User: The target is a catechol 2,3-dioxygenase-like lactoylglutathione lyase family enzyme from Bacillales.

Target sequence: MSHSLFNGIHYIRIPVVNLSESVSWYSECLQFTLKFNRGDLAVLSLEEGPLFVLVEADENSRGHFFKNGEPEFSVGLTTSNINRLYNYLVDQDVKVEPIQEDEGHQFFHFYDPNGNKLQVHN

Starting minibinder: SLPGLQSPQGAMFYILEVLKEYDDEEAIPIFKEARKEASPEVKKLIQQLIDFLEAQVAARKNQ

Predicted complex (target, then binder):
């Protein structure tokens, strides 16, 4: 048996309001690798995982969902050193929420310049 | 002609696949060969991509 219905998650798409600003933020601030900028979308990557595609979209678009009127992240990231990352993001004036702990793992939420809510954990 | 290189939508699927697997120096010759098989509209897109990648490689080597 050498088949499955799907091979993997190829890419995800995140709506942004200003593509060039968002490309600069993700590539320079968060140090994602910029692979291609087509002008109306940009393809970024990390060392592992799906391609991270930024798409210029309407202001009411979000790369997260809402539950009971509150934003909830759609994208979870991992990091090797959550305290170092947290302090770095604070120093960069990124909007962050406090580090939380659940059963030996630490996580926190942060926001991109478009207001998209993201989560990172160790 | 290669499947997926006759329309911009199909070409983007191909482009994303190559960009996921290869770095810019490796991808450039792959895209140059693909461009030969592409429709006129897709050739423009692939050329835009090649130009972007070559500029990135050049900028990195000048740093």
């Amino acid at each position: 048996m050498s088949h499955s219905l799907f091979n993997g998650i190829h890419y995800i798409r995140i709506p942004v309001v200003n593509l060039s600003e968002s490309v600069s933020w993700y590539s320079e601030c968060l140090q994602f690798t910029l692979k291609f900028n087509r002008g109306d979308l940009a393809v970024l990557s990390l060392e592992e995982g799906p391609l991270f595609v930024l798409v210029e979209a309407d202001e009411n678009s979000r790369g997260h969902f809402f539950k009971n009127g509150e934003p909830e992240f759609s994208v979870g990231l991992t990091t090797s050193n959550i305290n170092r990352l947290y302090n770095y993001l604070v120093d960069q004036d990124v909007k962050v929420e406090p580090i939380q702990e659940d059963e030996g793992h630490q996580f926190f939420h942060f926001y991109d310049p478009n207001g998209n809510k993201l989560q990172v954990h160790n | 002609s290669l499947p997926g290189l006759q329309s911009p939508q199909g070409a983007m699927f191909y482009i994303l696949e190559v960009l996921k697997e290869y770095d810019d120096e490796e991808a450039i010759p792959i895209f140059k060969e693909a461009r030969k098989e592409a429709s006129p509209e897709v050739k423009k897109l692939i050329q835009q991509l090649i130009d972007f990648l070559e500029a990135q490689v050049a900028a990195r080597k000048n740093q």

Expert: All structures and binding outcomes here come from a structure prediction model, and none is measured in an experiment.

User: Binder Q56, on helix 4, hydrogen-bonds to the backbone of target L34. What does Q56V do?

Expert: The candidate ranks worse than the starting design, which remains the incumbent. It has no reliably modelled position on the target. Valine's side chain cannot form a hydrogen bond, so losing that link is a plausible cause.

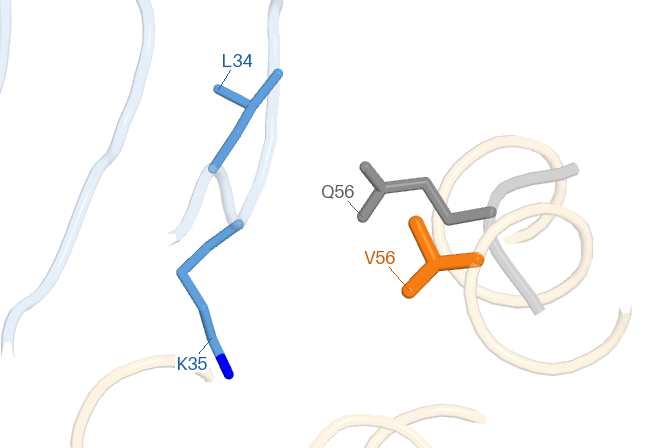
Q56V beside target L34 and K35, with the old side chain gray, the new one orange and target residues blue. Here and below, any dashes link polar atoms that lie close in one sampled model; the text goes by what most predictions agree on, which may be fewer bonds.

User: How about M12V/F13Y/L49D/F52M? Binder M12 rests against target R38, F13 grazes target H10 and Y11, L49 meets target F36, and F52 lies along target L34 through N37.

Expert: Predicted affinity is about the same, so the incumbent stays. D49 keeps the contact with target F36 and forms a salt bridge with target R38, M52 touches both, and V12 and Y13 make only faint contact. Binder D23 gains a salt bridge to target K35, while binder L45 and Q48 lose their contacts. Gains and losses may cancel.

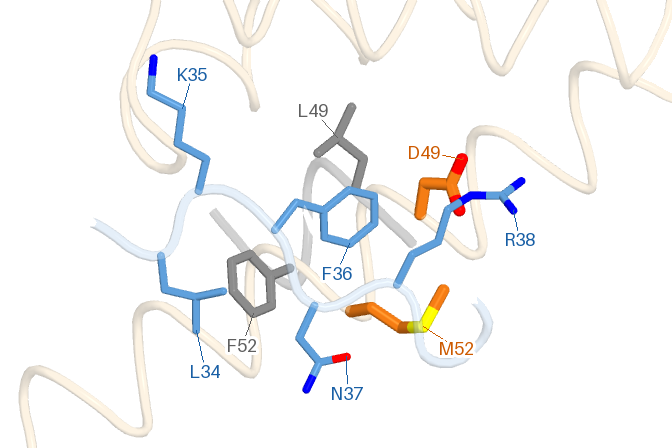
F52M and L49D with target L34 through R38.

User: In E17R/E21R/R35F/L53N, binder E17 has a backbone hydrogen bond with target H10, L53 brushes target K35, and the other two have no lasting contact. What happens?

Expert: It scores level with the incumbent and is not kept. R17 leans on target H10 in place of the hydrogen bond, and N53 still brushes target K35. R21 and F35 stay off the interface, which may be why so little changes.

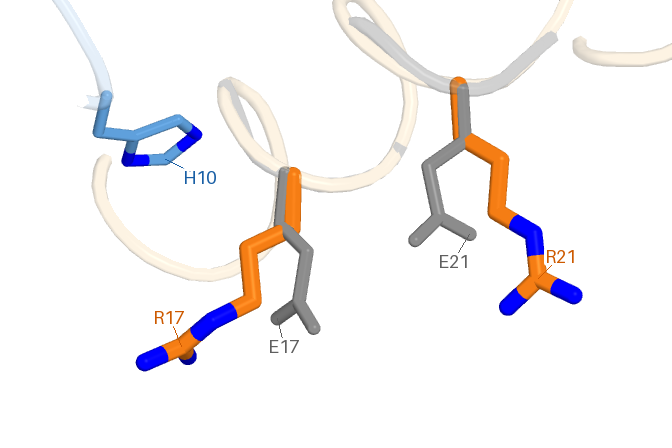
E17R and E21R with target H10.

User: And F13K/L19E/K20R/F52W? Besides changing binder F13 and F52, it replaces L19, which contacts target K35 and V43, and K20, which lies against target H10 and L51 and hydrogen-bonds to the target's G49 backbone.

Expert: Predicted binding is far weaker, with no dependable placement. E19 would put a charge against the hydrophobic target V43, and W52 may be too bulky, but the four effects cannot be separated.

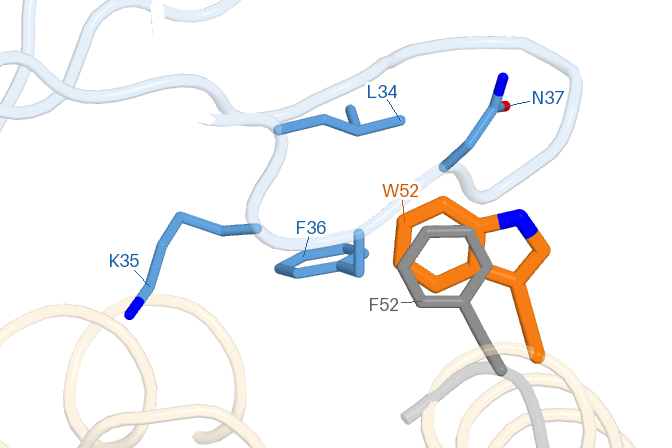
F52W with target L34, K35, F36 and N37.

User: What about F52V alone, replacing the ring that lies along target L34 through N37?

Expert: This candidate ranks far worse, and the model cannot settle on a complex. A short, branched valine probably cannot cover that target strand as phenylalanine does. The longer methionine is tolerated, though in the company of other substitutions.

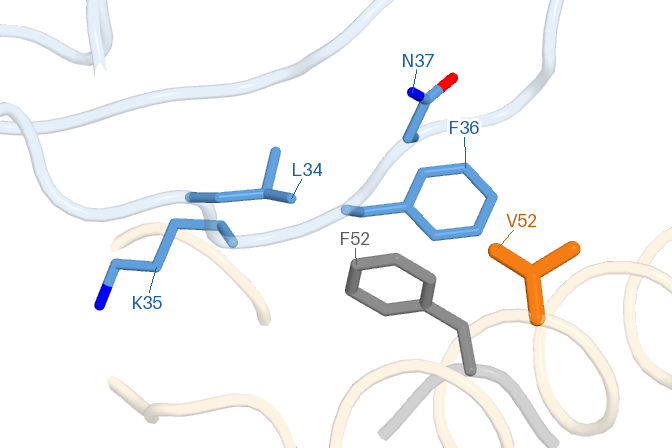
F52V beside the target strand from L34 to N37.

User: M12V/F13Y/L16Y/K20Y is all on helix 2. Binder L16 sits against target Y11, V43 and L51 and has a backbone hydrogen bond with target H10, which binder K20 also touches. How does it fare?

Expert: Predicted affinity decreases sharply, and the binding geometry is uncertain. M12V/F13Y also appears in a neutral candidate, so suspicion falls on Y16 and Y20, whose rings may crowd a patch that fits slimmer side chains.

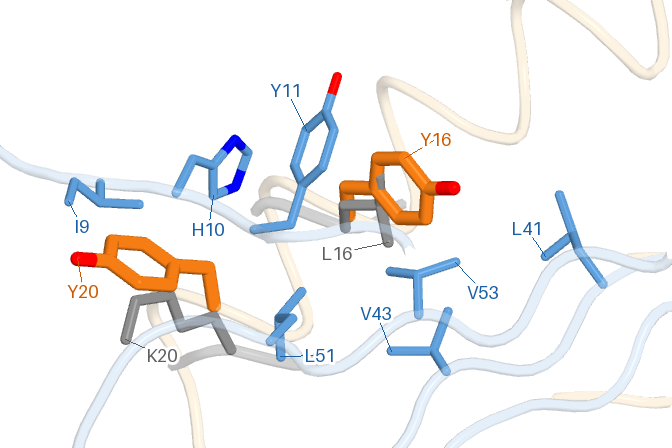
L16Y and K20Y among target residues including H10, Y11, V43 and L51.

User: In G4E/K44P/L49V/K61R, only binder L49 touches the target, at F36. What is the result?

Expert: It is predicted to bind better and becomes the incumbent, carrying all four substitutions forward. V49 still meets target F36, and the other three remain off the interface. The contacts do not explain the gain.

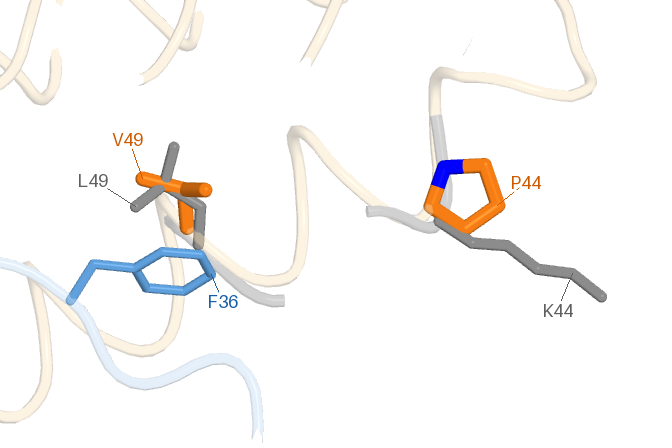
L49V and K44P with target F36.

User: From there, what does L16K/K20R/D23E/F52Q do? Binder L16 contacts target Y11, V43 and L51, K20 contacts target H10 and L51, D23 skims target K35, and F52 covers its strand.

Expert: The candidate scores far below the incumbent and has no trustworthy pose. Two hydrophobic interface residues become charged or polar, which likely makes burying them costly.

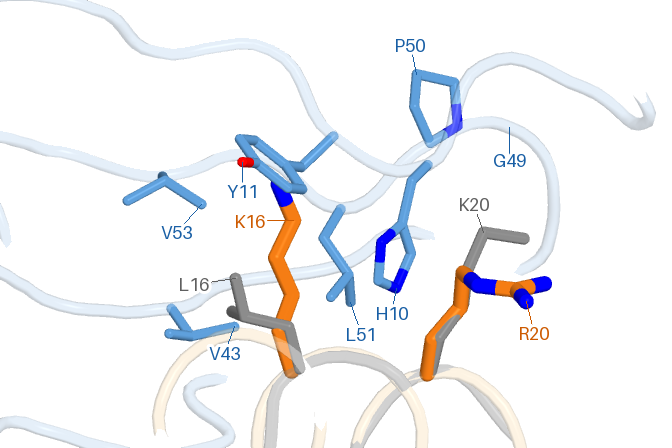
K20R and L16K, laid onto the earlier design's pose, near target H10, Y11, V43 and L51.

User: L16W/K20F/V49Y/F52Y puts new aromatics at three of those binder positions and at V49, which touches target F36. How does that compare?

Expert: Predicted binding is much weaker, and no clear arrangement emerges. All four side chains grow, so overcrowding is a reasonable guess, although none is tested alone.

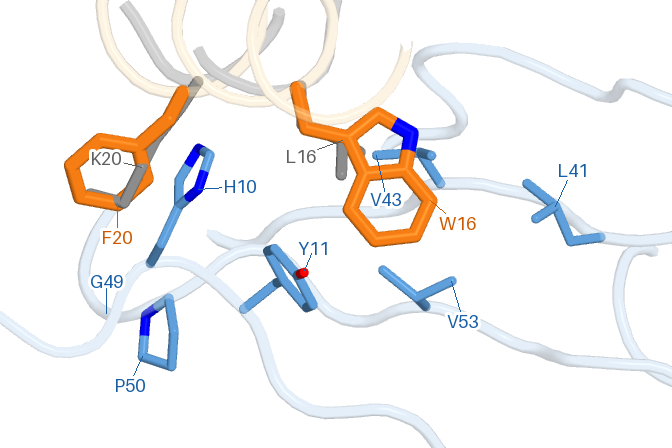
L16W and K20F near target H10, Y11, V43 and P50.

User: What of M12R/F13R/D23T/L53N? In the incumbent these make only light contact: M12 with target R38, L41 and V43, F13 with target H10 and Y11, and D23 and L53 with target K35.

Expert: It ranks far worse. The new side chains also touch only lightly, but binder L19, L45 and Q56 lose their respective contacts with target V43, R38 and L34. Adding two arginines and removing an acid may be unfavorable near target K35 and R38.

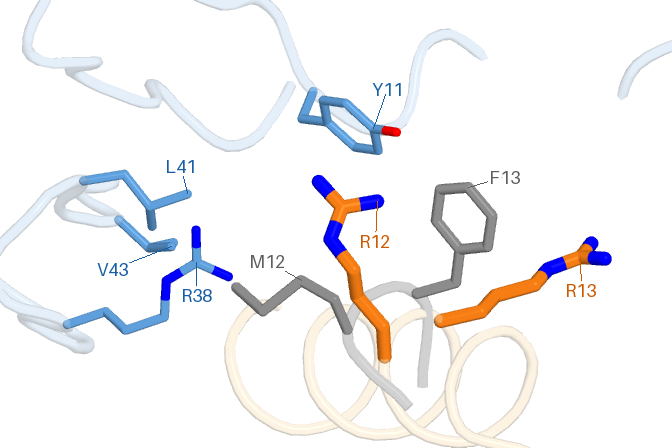
M12R and F13R with target Y11, R38, L41 and V43.

User: Consider L19Y/K20Q/V49A/F52T. Binder L19 sits against target K35, F36 and V43, with a backbone hydrogen bond to K35. Binder V49 and F52 also touch target F36, and K20 touches target H10 and L51.

Expert: Predicted affinity decreases greatly, leaving no credible pose. Shrinking binder positions 49 and 52 probably strips packing from around target F36, in keeping with F52V, though the other two substitutions may contribute.

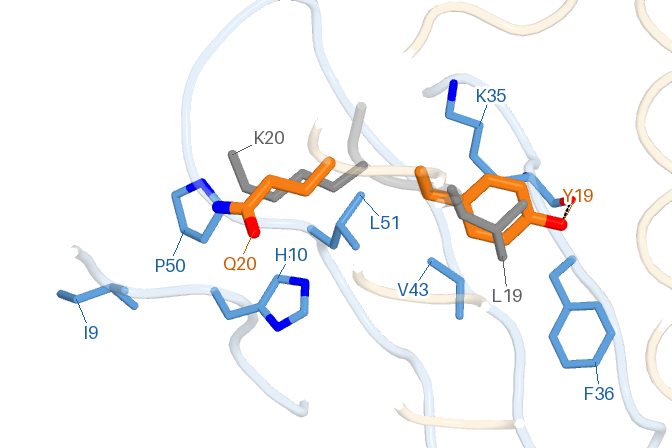
L19Y and K20Q near target H10, K35, F36, V43 and L51.

User: Binder Q48 touches target F36 and hydrogen-bonds to the backbone of target R38. What does Q48A do?

Expert: The ranking hardly moves, and the incumbent stays. A48 still touches target F36. Binder D24 gains a salt bridge to target K35, while binder L19 loses its hydrogen bond there and its contact with target F36. The glutamine's hydrogen bond appears dispensable.

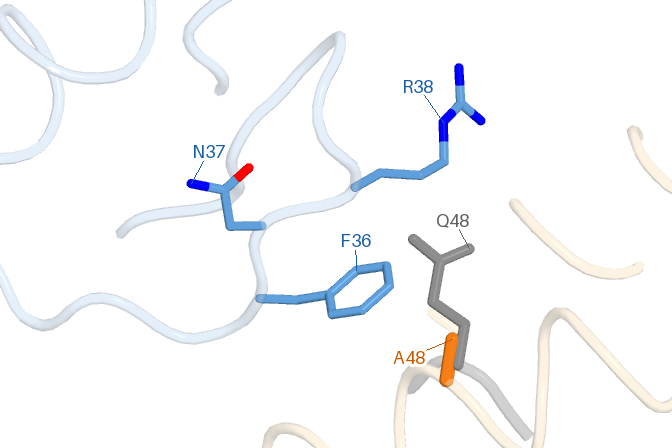
Q48A with target F36, N37 and R38.

User: In Q6G/G10A/K20S/R61K, only binder K20 has steady contacts, with target H10 and L51. How does it do?

Expert: It is predicted to bind worse. S20 touches target L51 but not H10. Binder E17 and L19 lose backbone hydrogen bonds to the target, although binder D24 pairs with target K35. Lysine's length may help seat helix 2, but the distant substitutions could also matter.

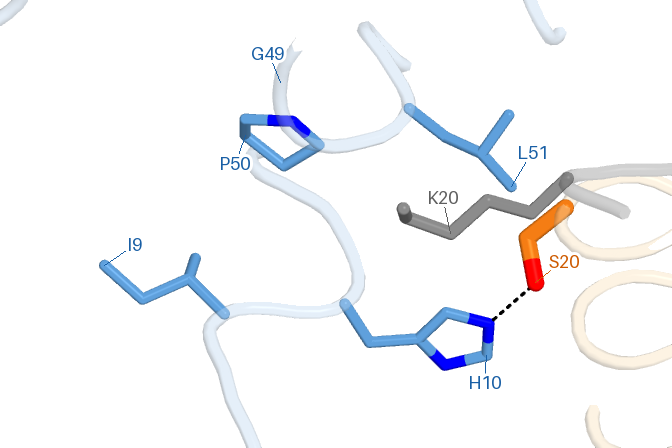
K20S with target I9, H10, G49, P50 and L51.

User: Back at binder Q48, next to target F36 and the R38 backbone, what about Q48L?

Expert: This one scores far below the incumbent and cannot be placed with confidence. Since alanine is tolerated, the missing hydrogen bond is unlikely to explain it. Leucine's branched bulk may fit poorly here.

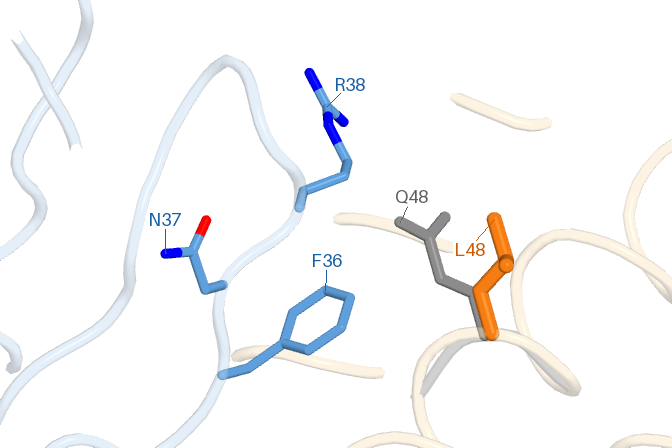
Q48L, laid onto the earlier design's pose, with target F36, N37 and R38.

User: Binder I46, on helix 4, has no lasting target contact. What happens with I46L?

Expert: Predicted affinity increases, making this the new incumbent. L46 also stays off the target, while binder D24 gains a salt bridge to target K35. That bridge also appears in candidates that do not improve, so leucine's greater helix preference or its packing within the binder may matter more.

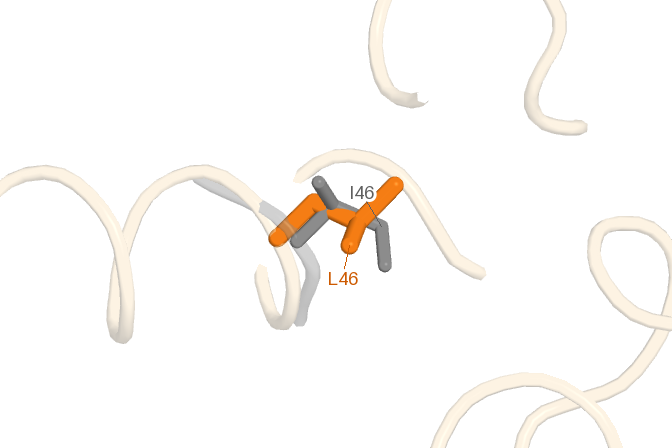
I46L, with no target residue near enough to be drawn.

User: And F13Y/D24Q/V49Y/F52W? Binder D24 makes that salt bridge, F13 grazes target H10 and Y11, and V49 and F52 share target F36.

Expert: It ranks far worse, without a convincing bound structure. Q24 cannot form a salt bridge, but earlier incumbents manage without it, so crowding by Y49 and W52 seems the likelier cause.

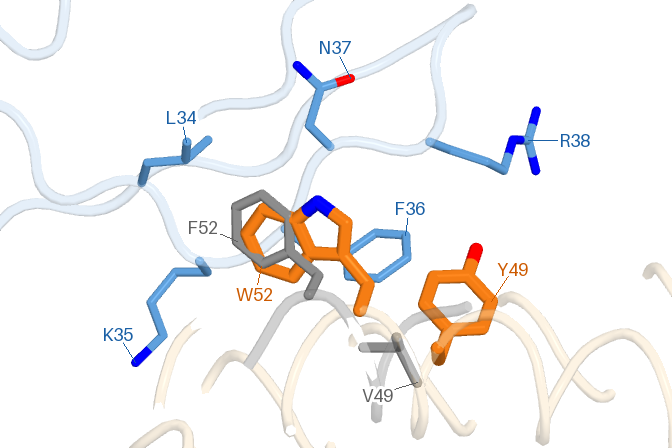
F52W and V49Y with target L34 through R38.

User: What does L53N do alone, given that binder L53 only brushes target K35?

Expert: Predicted binding is essentially unchanged, so it is not adopted. N53 makes the same faint contact, and binder D24 loses its salt bridge. Neither the leucine nor the bridge seems to contribute much.

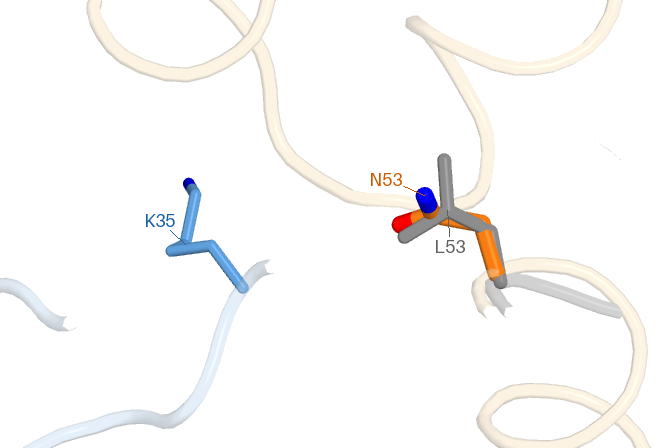
L53N beside target K35.

User: How about P3A/Q9E/F13D/L53N? Binder P3 and Q9 have no steady contact, F13 skims target H10 and Y11, and L53 skims target K35.

Expert: Predicted binding is stronger, and the candidate becomes the incumbent. D13 and N53 keep those light contacts, and A3 and E9 stay off the target. Binder M12 now rests on target R38 and binder E17 on target H10, while the binder's D24 bridge is lost. Extra negative charge may suit a site containing target K35 and R38, but no single substitution can take the credit.

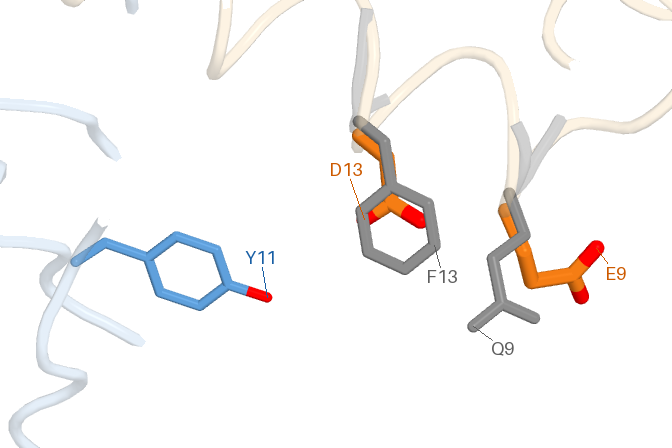
F13D and Q9E with target Y11.

User: Which design is best overall?

Expert: That incumbent, which ranks far better than the start and has a confidently predicted interface. It carries P3A/G4E/Q9E/F13D/K44P/I46L/L49V/L53N/K61R.

Its sequence: SLAELQSPEGAMDYILEVLKEYDDEEAIPIFKEARKEASPEVKPLLQQVIDFNEAQVAARRNQ

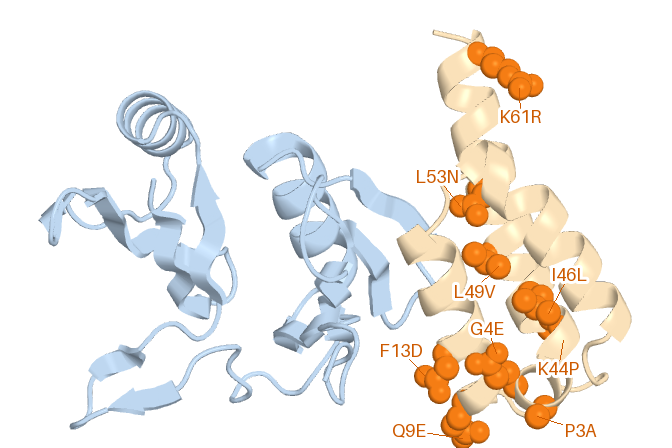
The final complex, with the target pale blue, the binder pale orange and side chains that differ from the start as orange spheres.

User: What does this target want from a binder?

Expert: The predictions favor two helices with closely fitting hydrophobic side chains, supported by hydrogen bonds involving the backbone. On helix 2, they favor leucine at 16 against target Y11, V43 and L51, leucine at 19 against target K35, F36 and V43, and a long lysine at 20 reaching target H10 and G49 through L51. The evidence for these three comes from combined substitutions. Binder M12 adds packing on target F36 and R38.

On helix 4, binder L45, Q48, V49 and F52 gather around target F36. The predictions favor phenylalanine at 52, a moderately sized side chain at 49, glutamine or alanine over leucine at 48, and glutamine at 56 for the target's L34 backbone.

They disfavor charges or large rings at binder 16 and 19, short side chains at 52, bulkier aromatics at 49 and 52, and, more tentatively, positive charge at 12 and 13. The predicted gains come with the central contacts preserved and substitutions made mostly at the rim or away from the interface.